User: The target is a DUF1850 domain-containing protein from Hyphomicrobiales, possibly just one domain of it: MEFCLLAAGATVRLGTMALTLAWTHSIEKIRWEEDYRATPAGVVLLEDRIQGTGAGMEPPSDAKFDGKWWRYNPHVAPLPQVILRRSGMTVGDWQVCIGGANGQTCKPMGDYLPDPKADPVTLTTCP

The starting binder is a nanobody: QVQLQESGGGLVQAGGSLRLSCAASGRTSSIYAFGWFRKAPGKEREFVAAINWYSGFTYYADSVKGRFAFSRDNAKNTVYLQMNSLKPEDTAVYYCVAMSVKTGRLGESEYYDYWGQGTQVTVSS

The two are predicted to dock like this:
Amino acid sequence: MEFCLLAAGATVRLGTMALTLAWTHSIEKIRWEEDYRATPAGVVLLEDRIQGTGAGMEPPSDAKFDGKWWRYNPHVAPLPQVILRRSGMTVGDWQVCIGGANGQTCKPMGDYLPDPKADPVTLTTCP
Amino acid sequence: QVQLQESGGGLVQAGGSLRLSCAASGRTSSIYAFGWFRKAPGKEREFVAAINWYSGFTYYADSVKGRFAFSRDNAKNTVYLQMNSLKPEDTAVYYCVAMSVKTGRLGESEYYDYWGQGTQVTVSS
């Protein structure tokens, strides 16, 4: 089971069942990361994390701080898809991070798309 | 389709407290964030607070930080805005909002797909 990006009528197979979605949050201007897994039941959000010490942000009571990141393991049902707006970003594009033996490589989402400006983009399991 | 119903508004003396509630119904499993915006006469609509529904992380406008607390009750599909140390400048219609499309812009009204009808908060001196 692997991830696909759907945008502007195109389907892009990512060749992985695991990825990290990363971006800079518009309110706090800090890096946010989410780990996803492609499963037969859908797209599973495994961990949500926020880097550092953003003013105006409050972590939930069960979040854990590791010295750099606030981490939270959500207990949510698998999602059929995640729909992402590109025009809603204030600093850069969504980044898609895919791991190999040497850790993750992160690229702007537009690098994966035939139309780099397509908006919205849907993250889903491939058919 | 998501429907949002606010309650808890009213008249309160400066320095007092109110708790706003927003009950969500319909396809709430598709919601990535809830928020509150407010509109005062003669002013543009302004962001107050947001909560990422899955992680529970909350975000506040500078003007309310430390005075307002946003919380949720997942079992009831309800979010709350506890408003303490209220000031006359907090007087506004408060709107509960929700978004079903993930963005990096929780503070921008244009990305919220669903809006409640609003509840009036009036803070008297």

What is the site like?

Model: It spans strands and loops, mixing hydrophobic target residues such as Trp32, Ile50 and Trp94 with polar Ser26 and acidic Glu34 and Asp48. Numbering is sequential along each chain, with no antibody scheme. All structures and binding changes are computed, without experimental confirmation.

User: Call the best design so far the template. Tag the variant carrying Ser55Gly, Arg105Gln and Tyr111Asn: better, worse or tie.

Model: Better, by prediction, so it becomes the template. In CDR2, Gly55 eases off target Asp48, which gains a hydrogen bond from binder Asn52, perhaps because there is more room. In CDR3, Gln105 trades packing against target Gly88 and Thr90 for a hydrogen bond to Ser26, while Asn111 loses tyrosine's contacts with target Ser87 and Gly88. No substitution can be credited alone.

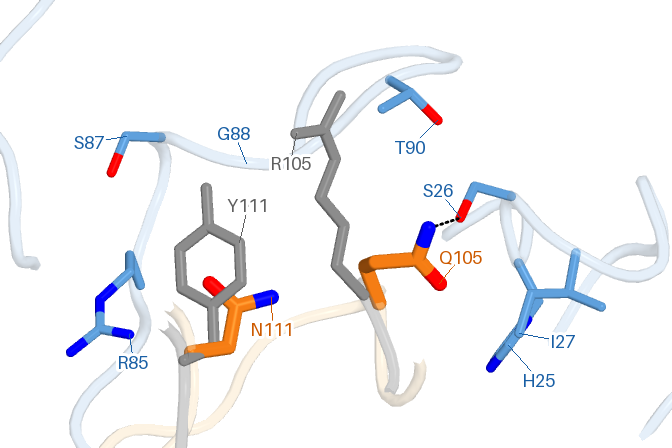
Arg105Gln and Tyr111Asn near target Ser26, Arg85 and Gly88, with old side chains gray, new ones orange and target residues blue. Throughout, dashed lines are the polar contacts of just the one model drawn; only those that persist from model to model count as bonds in the text.

User: Is Tyr59Met with Glu108Tyr better, worse or the same?

Model: Predicted better, and both are carried forward. Flexible Met59 keeps contact with target His25 and Met57 and adds Ile27. Tyr108 hydrogen-bonds to target Ser26, where glutamate had no lasting contact. Either could be responsible.

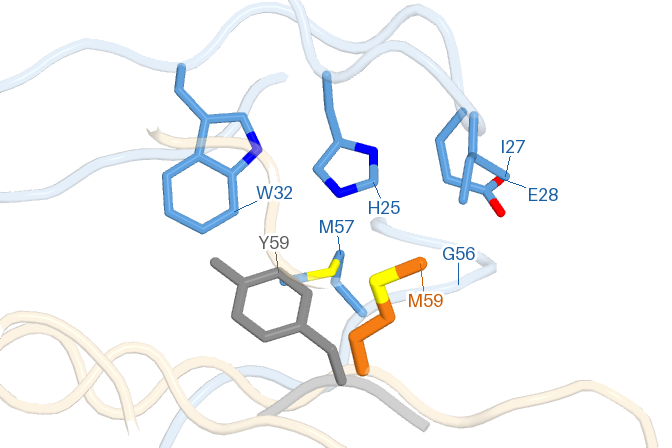
Tyr59Met beside target His25, Ile27 and Met57.

User: Is binding enhanced by Tyr108Arg?

Model: No, predicted binding is essentially unaltered, so Tyr108 stays. Arginine gives up the bond to target Ser26 and rests against Thr90, apparently an even exchange.

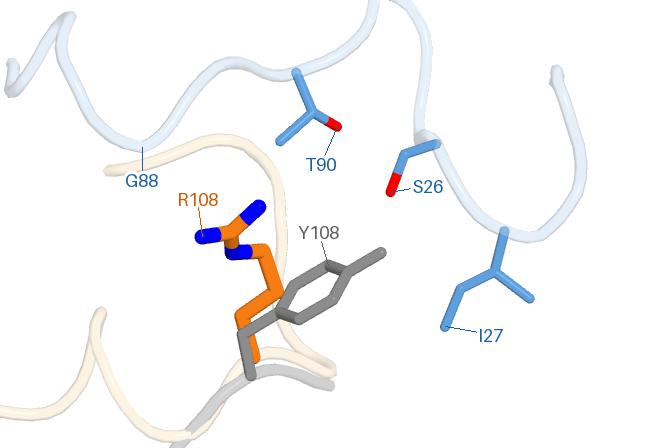
Tyr108Arg near target Ser26 and Thr90.

User: How would you tag Gly55Ala, Met59Asn and Leu106Met together?

Model: Far worse, as modelled. Shorter, polar Asn59 loses target His25 and Ile27, Ala55 puts a methyl against target Asp48, and Met106, like leucine, only grazes the surface. Binder Tyr108 also loses its hydrogen bond. Poorer packing and crowding may both contribute.

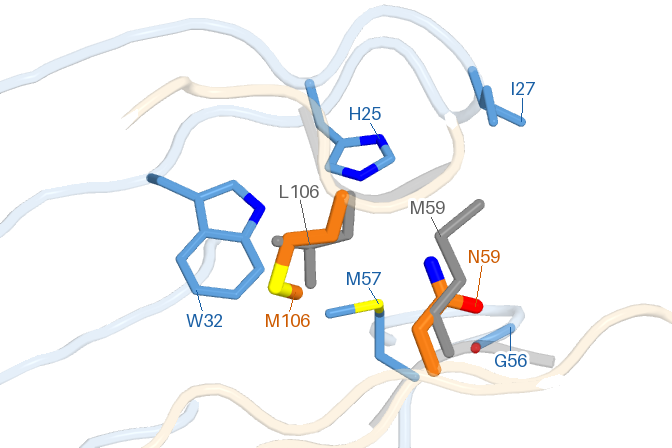
Met59Asn and Leu106Met near target His25, Ile27 and Met57.

User: How does Phe57Ile with Lys102Asn compare with the template?

Model: It is predicted to be far worse. Binder Phe57, in CDR2, fills a pocket of target Trp32, Asp48, Ile50, Pro59, Pro60, Trp70 and Tyr72, and isoleucine reaches only part of it. In CDR3, Asn102 keeps the backbone hydrogen bonds to target Ile83 and Arg85 but, being neutral, loses the salt bridge to Glu34.

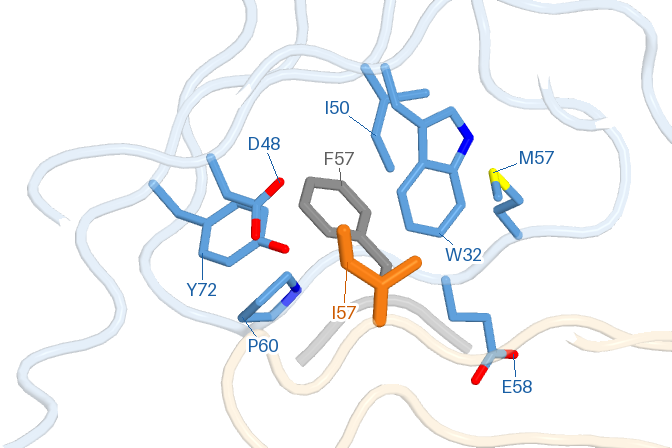
Phe57Ile among target Trp32, Ile50, Pro60 and Tyr72.

User: Do Tyr32Leu, Gly56His and Phe57Leu enhance binding?

Model: No, computed binding is greatly diminished. Leu32, in CDR1, loses tyrosine's contacts with target Val82 and Ile83. Leu57 misses much of the pocket, including target Trp70 and Tyr72, and His56 gains no firm contact. Leucine probably cannot replace the broad face of a ring here.

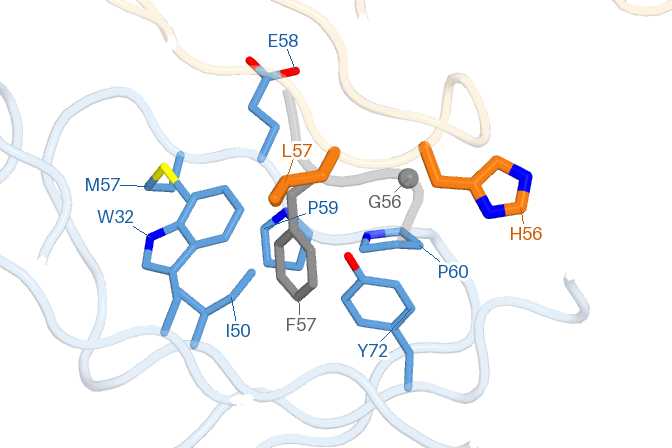
Phe57Leu and Gly56His near target Trp32, Ile50 and Glu58.

User: Tag Tyr32Phe: better, worse or tie.

Model: A predicted tie, so Tyr32 remains. Phenylalanine loses the hydrogen bond to the target's Ile83 backbone but keeps Val82 and adds Leu79, suggesting the hydroxyl is dispensable.

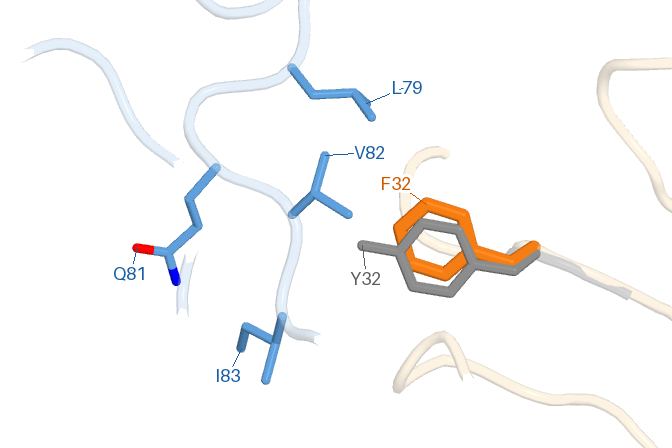
Tyr32Phe beside target Leu79, Val82 and Ile83.

User: Is Tyr54Thr with Phe57Tyr better, worse or the same?

Model: Worse, by prediction. Thr54 still touches target Val76, while Tyr57 keeps most pocket contacts but hydrogen-bonds to the backbone of target Trp70 instead of packing against that residue. Burying a hydroxyl may cost more than the bond repays, though neither substitution is isolated.

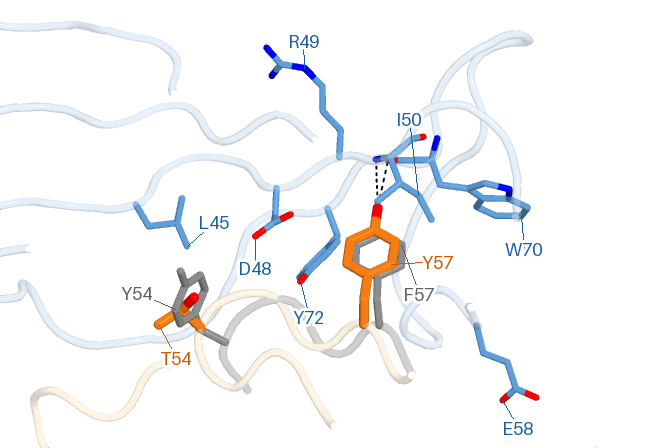
Phe57Tyr and Tyr54Thr with target Asp48, Ile50, Trp70 and Tyr72.

User: Is binding enhanced by Leu106Gly?

Model: No, it is predicted to diminish. Leucine only brushes target His25 and Met57, yet without it binder Met59 loses target Ile27 and binder Gln105 loses a hydrogen bond to target Thr24. Glycine may loosen a loop that leucine supports.

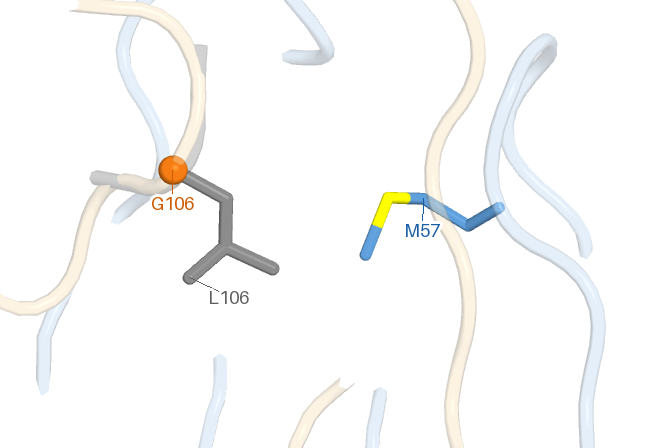
Leu106Gly near target Met57.

User: Which tag fits Phe57Trp?

Model: Worse, as computed. The larger ring picks up target Met57 and Glu58 but loses Asp48 and Tyr72, and binder Asn52 parts from target Trp32. Shape seems to matter more than bulk.

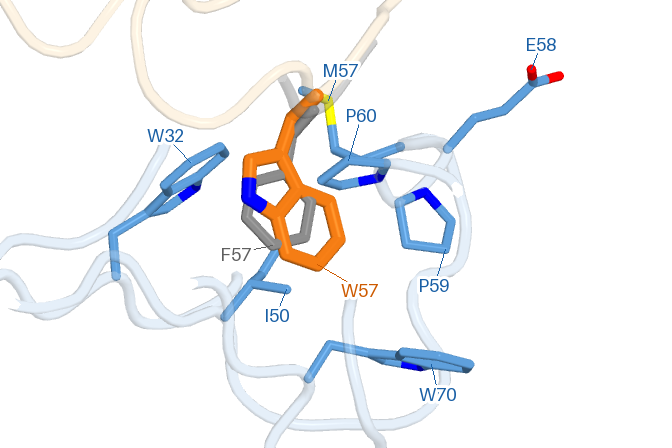
Phe57Trp among target Trp32, Ile50, Met57 and Trp70.

User: How does the variant with Gly56Asp, Phe57Trp and Gly104Asp compare?

Model: It is predicted to be worse. Asp56 hydrogen-bonds to target Tyr72 and Asp104 to target Ser26, but Trp57 again shifts the pocket contacts, and binder Tyr32 loses target Val82 and Ile83. Since tryptophan alone is unfavorable, the aspartates' effect is unclear.

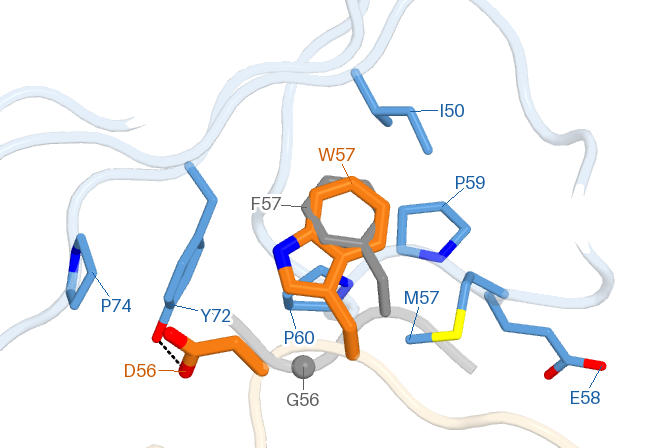
Phe57Trp and Gly56Asp near target Ile50, Pro60 and Tyr72.

User: Do Tyr32Phe, Gly55Asn and Tyr108Asn enhance binding?

Model: No, modelled binding is diminished. Asn55 hydrogen-bonds to target Asp48, apparently displacing binder Asn52. Neither Phe32 nor Asn108 holds a steady contact, whereas both tyrosines did.

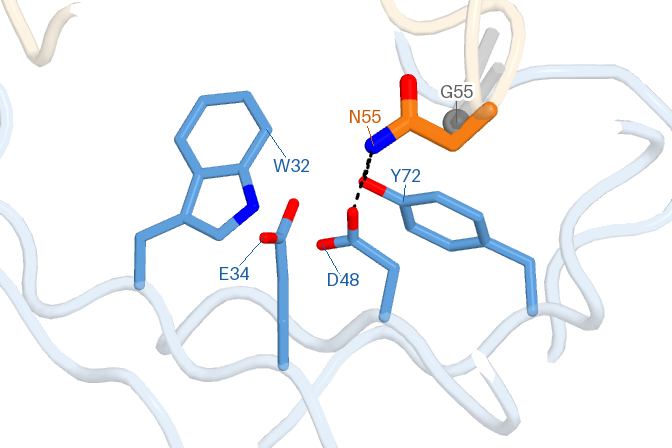
Gly55Asn beside target Asp48 and Tyr72.

User: Tag the variant with Tyr54Arg, Met59Tyr and Gln105Arg.

Model: Worse, by prediction. Arg54 retains target Val76, and Tyr59 gains target Trp32 but loses Ile27. Arg105 bonds to the target's Gly88 backbone, giving up glutamine's hydrogen bonds to Thr24 and Ser26. Binder Gly104 and Tyr108 lose their bonds too, so a disrupted CDR3 network is a plausible cause.

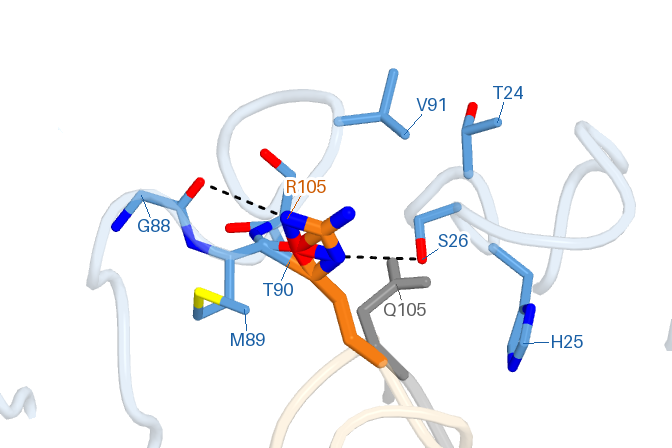
Gln105Arg near target Thr24, Ser26 and Gly88.

User: Is Gly55Ser with Met59Tyr and Lys102Ser better, worse or the same?

Model: Predicted far worse. No reliable bound arrangement emerges, so contacts cannot explain it, although serine lacks the length and charge for lysine's salt bridge to target Glu34.

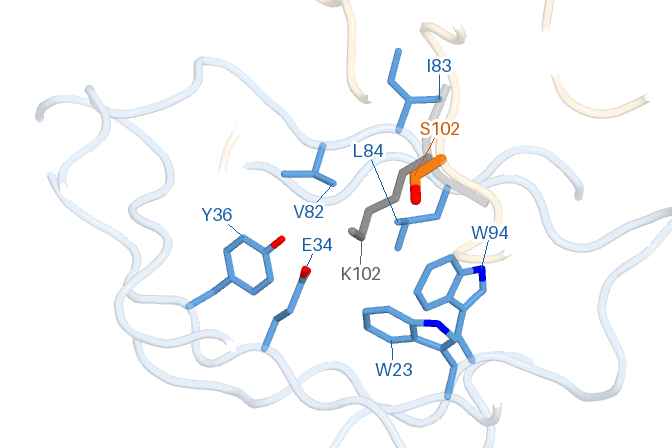
Lys102Ser with target Glu34, Leu84 and Trp94.

User: Is binding enhanced by Gly55Ser with Phe57Thr?

Model: No, it is expected to fall sharply. Both new side chains hydrogen-bond to target Tyr72, but of phenylalanine's packing partners, small Thr57 keeps only target Ile50. Binder Asn52 also loses target Trp32 and Asp48. The new bonds seem poor compensation for an underfilled pocket.

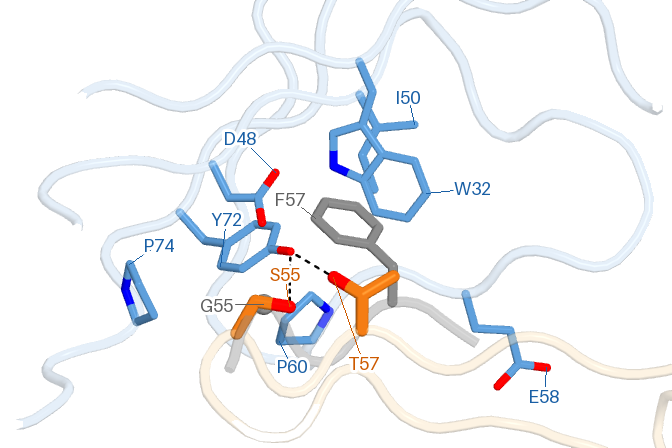
Phe57Thr and Gly55Ser near target Asp48, Ile50 and Tyr72.

User: Better, worse or tie for Lys102Arg?

Model: Worse, as modelled. Arginine preserves the salt bridge to target Glu34, the backbone bonds and the packing against Leu84 and Trp94, and adds a hydrogen bond to Tyr36. These contacts do not explain the decline; its broader charged tip may fit less comfortably.

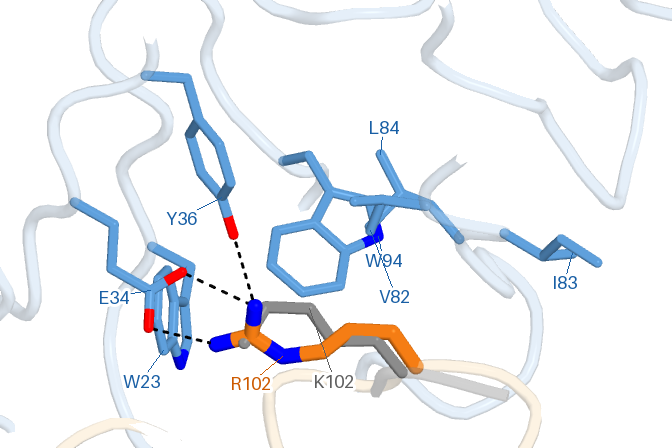
Lys102Arg among target Glu34, Tyr36 and Trp94.

User: Is Tyr54Arg alone better, worse or the same?

Model: Predicted better, and it joins the template. Tyrosine lay against target Val76, while arginine makes no lasting contact, so its contacts leave the gain unexplained. The earlier setback involving Arg54 probably came from the accompanying substitutions.

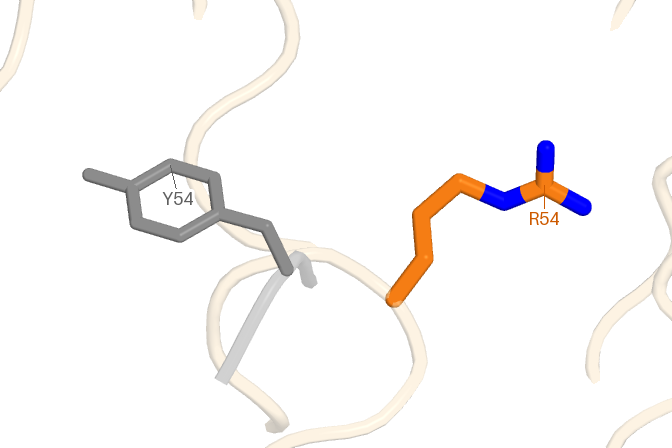
Tyr54Arg, with the old binder overlaid on the new pose and no target residue close enough to draw.

User: Which design is best overall?

Model: The one carrying Tyr54Arg, Ser55Gly, Tyr59Met, Arg105Gln, Glu108Tyr and Tyr111Asn. It is predicted to bind far better than the start, with moderate confidence in the modelled interface.

Its sequence is: QVQLQESGGGLVQAGGSLRLSCAASGRTSSIYAFGWFRKAPGKEREFVAAINWRGGFTMYADSVKGRFAFSRDNAKNTVYLQMNSLKPEDTAVYYCVAMSVKTGQLGYSENYDYWGQGTQVTVSS

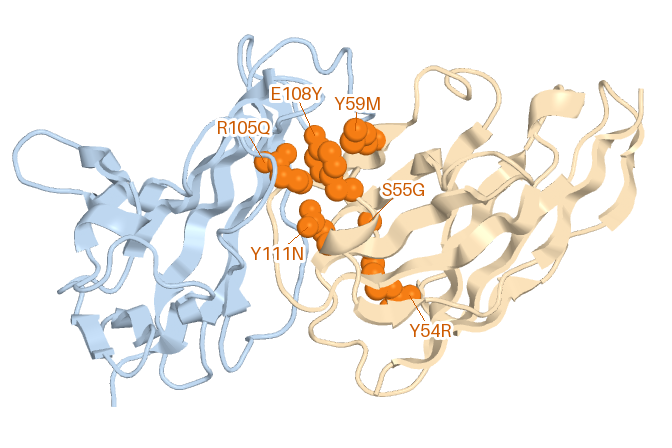
The whole complex, with the target pale blue, the binder pale orange and side chains changed from the start as orange spheres.

User: What does this target want from a binder?

Model: The predictions favor two anchors: binder Phe57 in the pocket around target Trp32, Ile50 and Tyr72, and binder Lys102 pairing with target Glu34 while its backbone bonds to Ile83 and Arg85.

Around them, with less certain individual credit, they favor tiny Gly55, leaving binder Asn52 room to reach target Asp48, hydrophobic Met59 against target Ile27, and polar Gln105 bonding to target Thr24 and Ser26. On the binder, position 32 accepts tyrosine or phenylalanine, 108 accepts tyrosine or arginine, and 54 does better with arginine than tyrosine.

They argue against smaller, larger or more polar residues at 57, replacing Lys102 even with arginine, glycine at 106, and trading close packing for extra hydrogen bonds.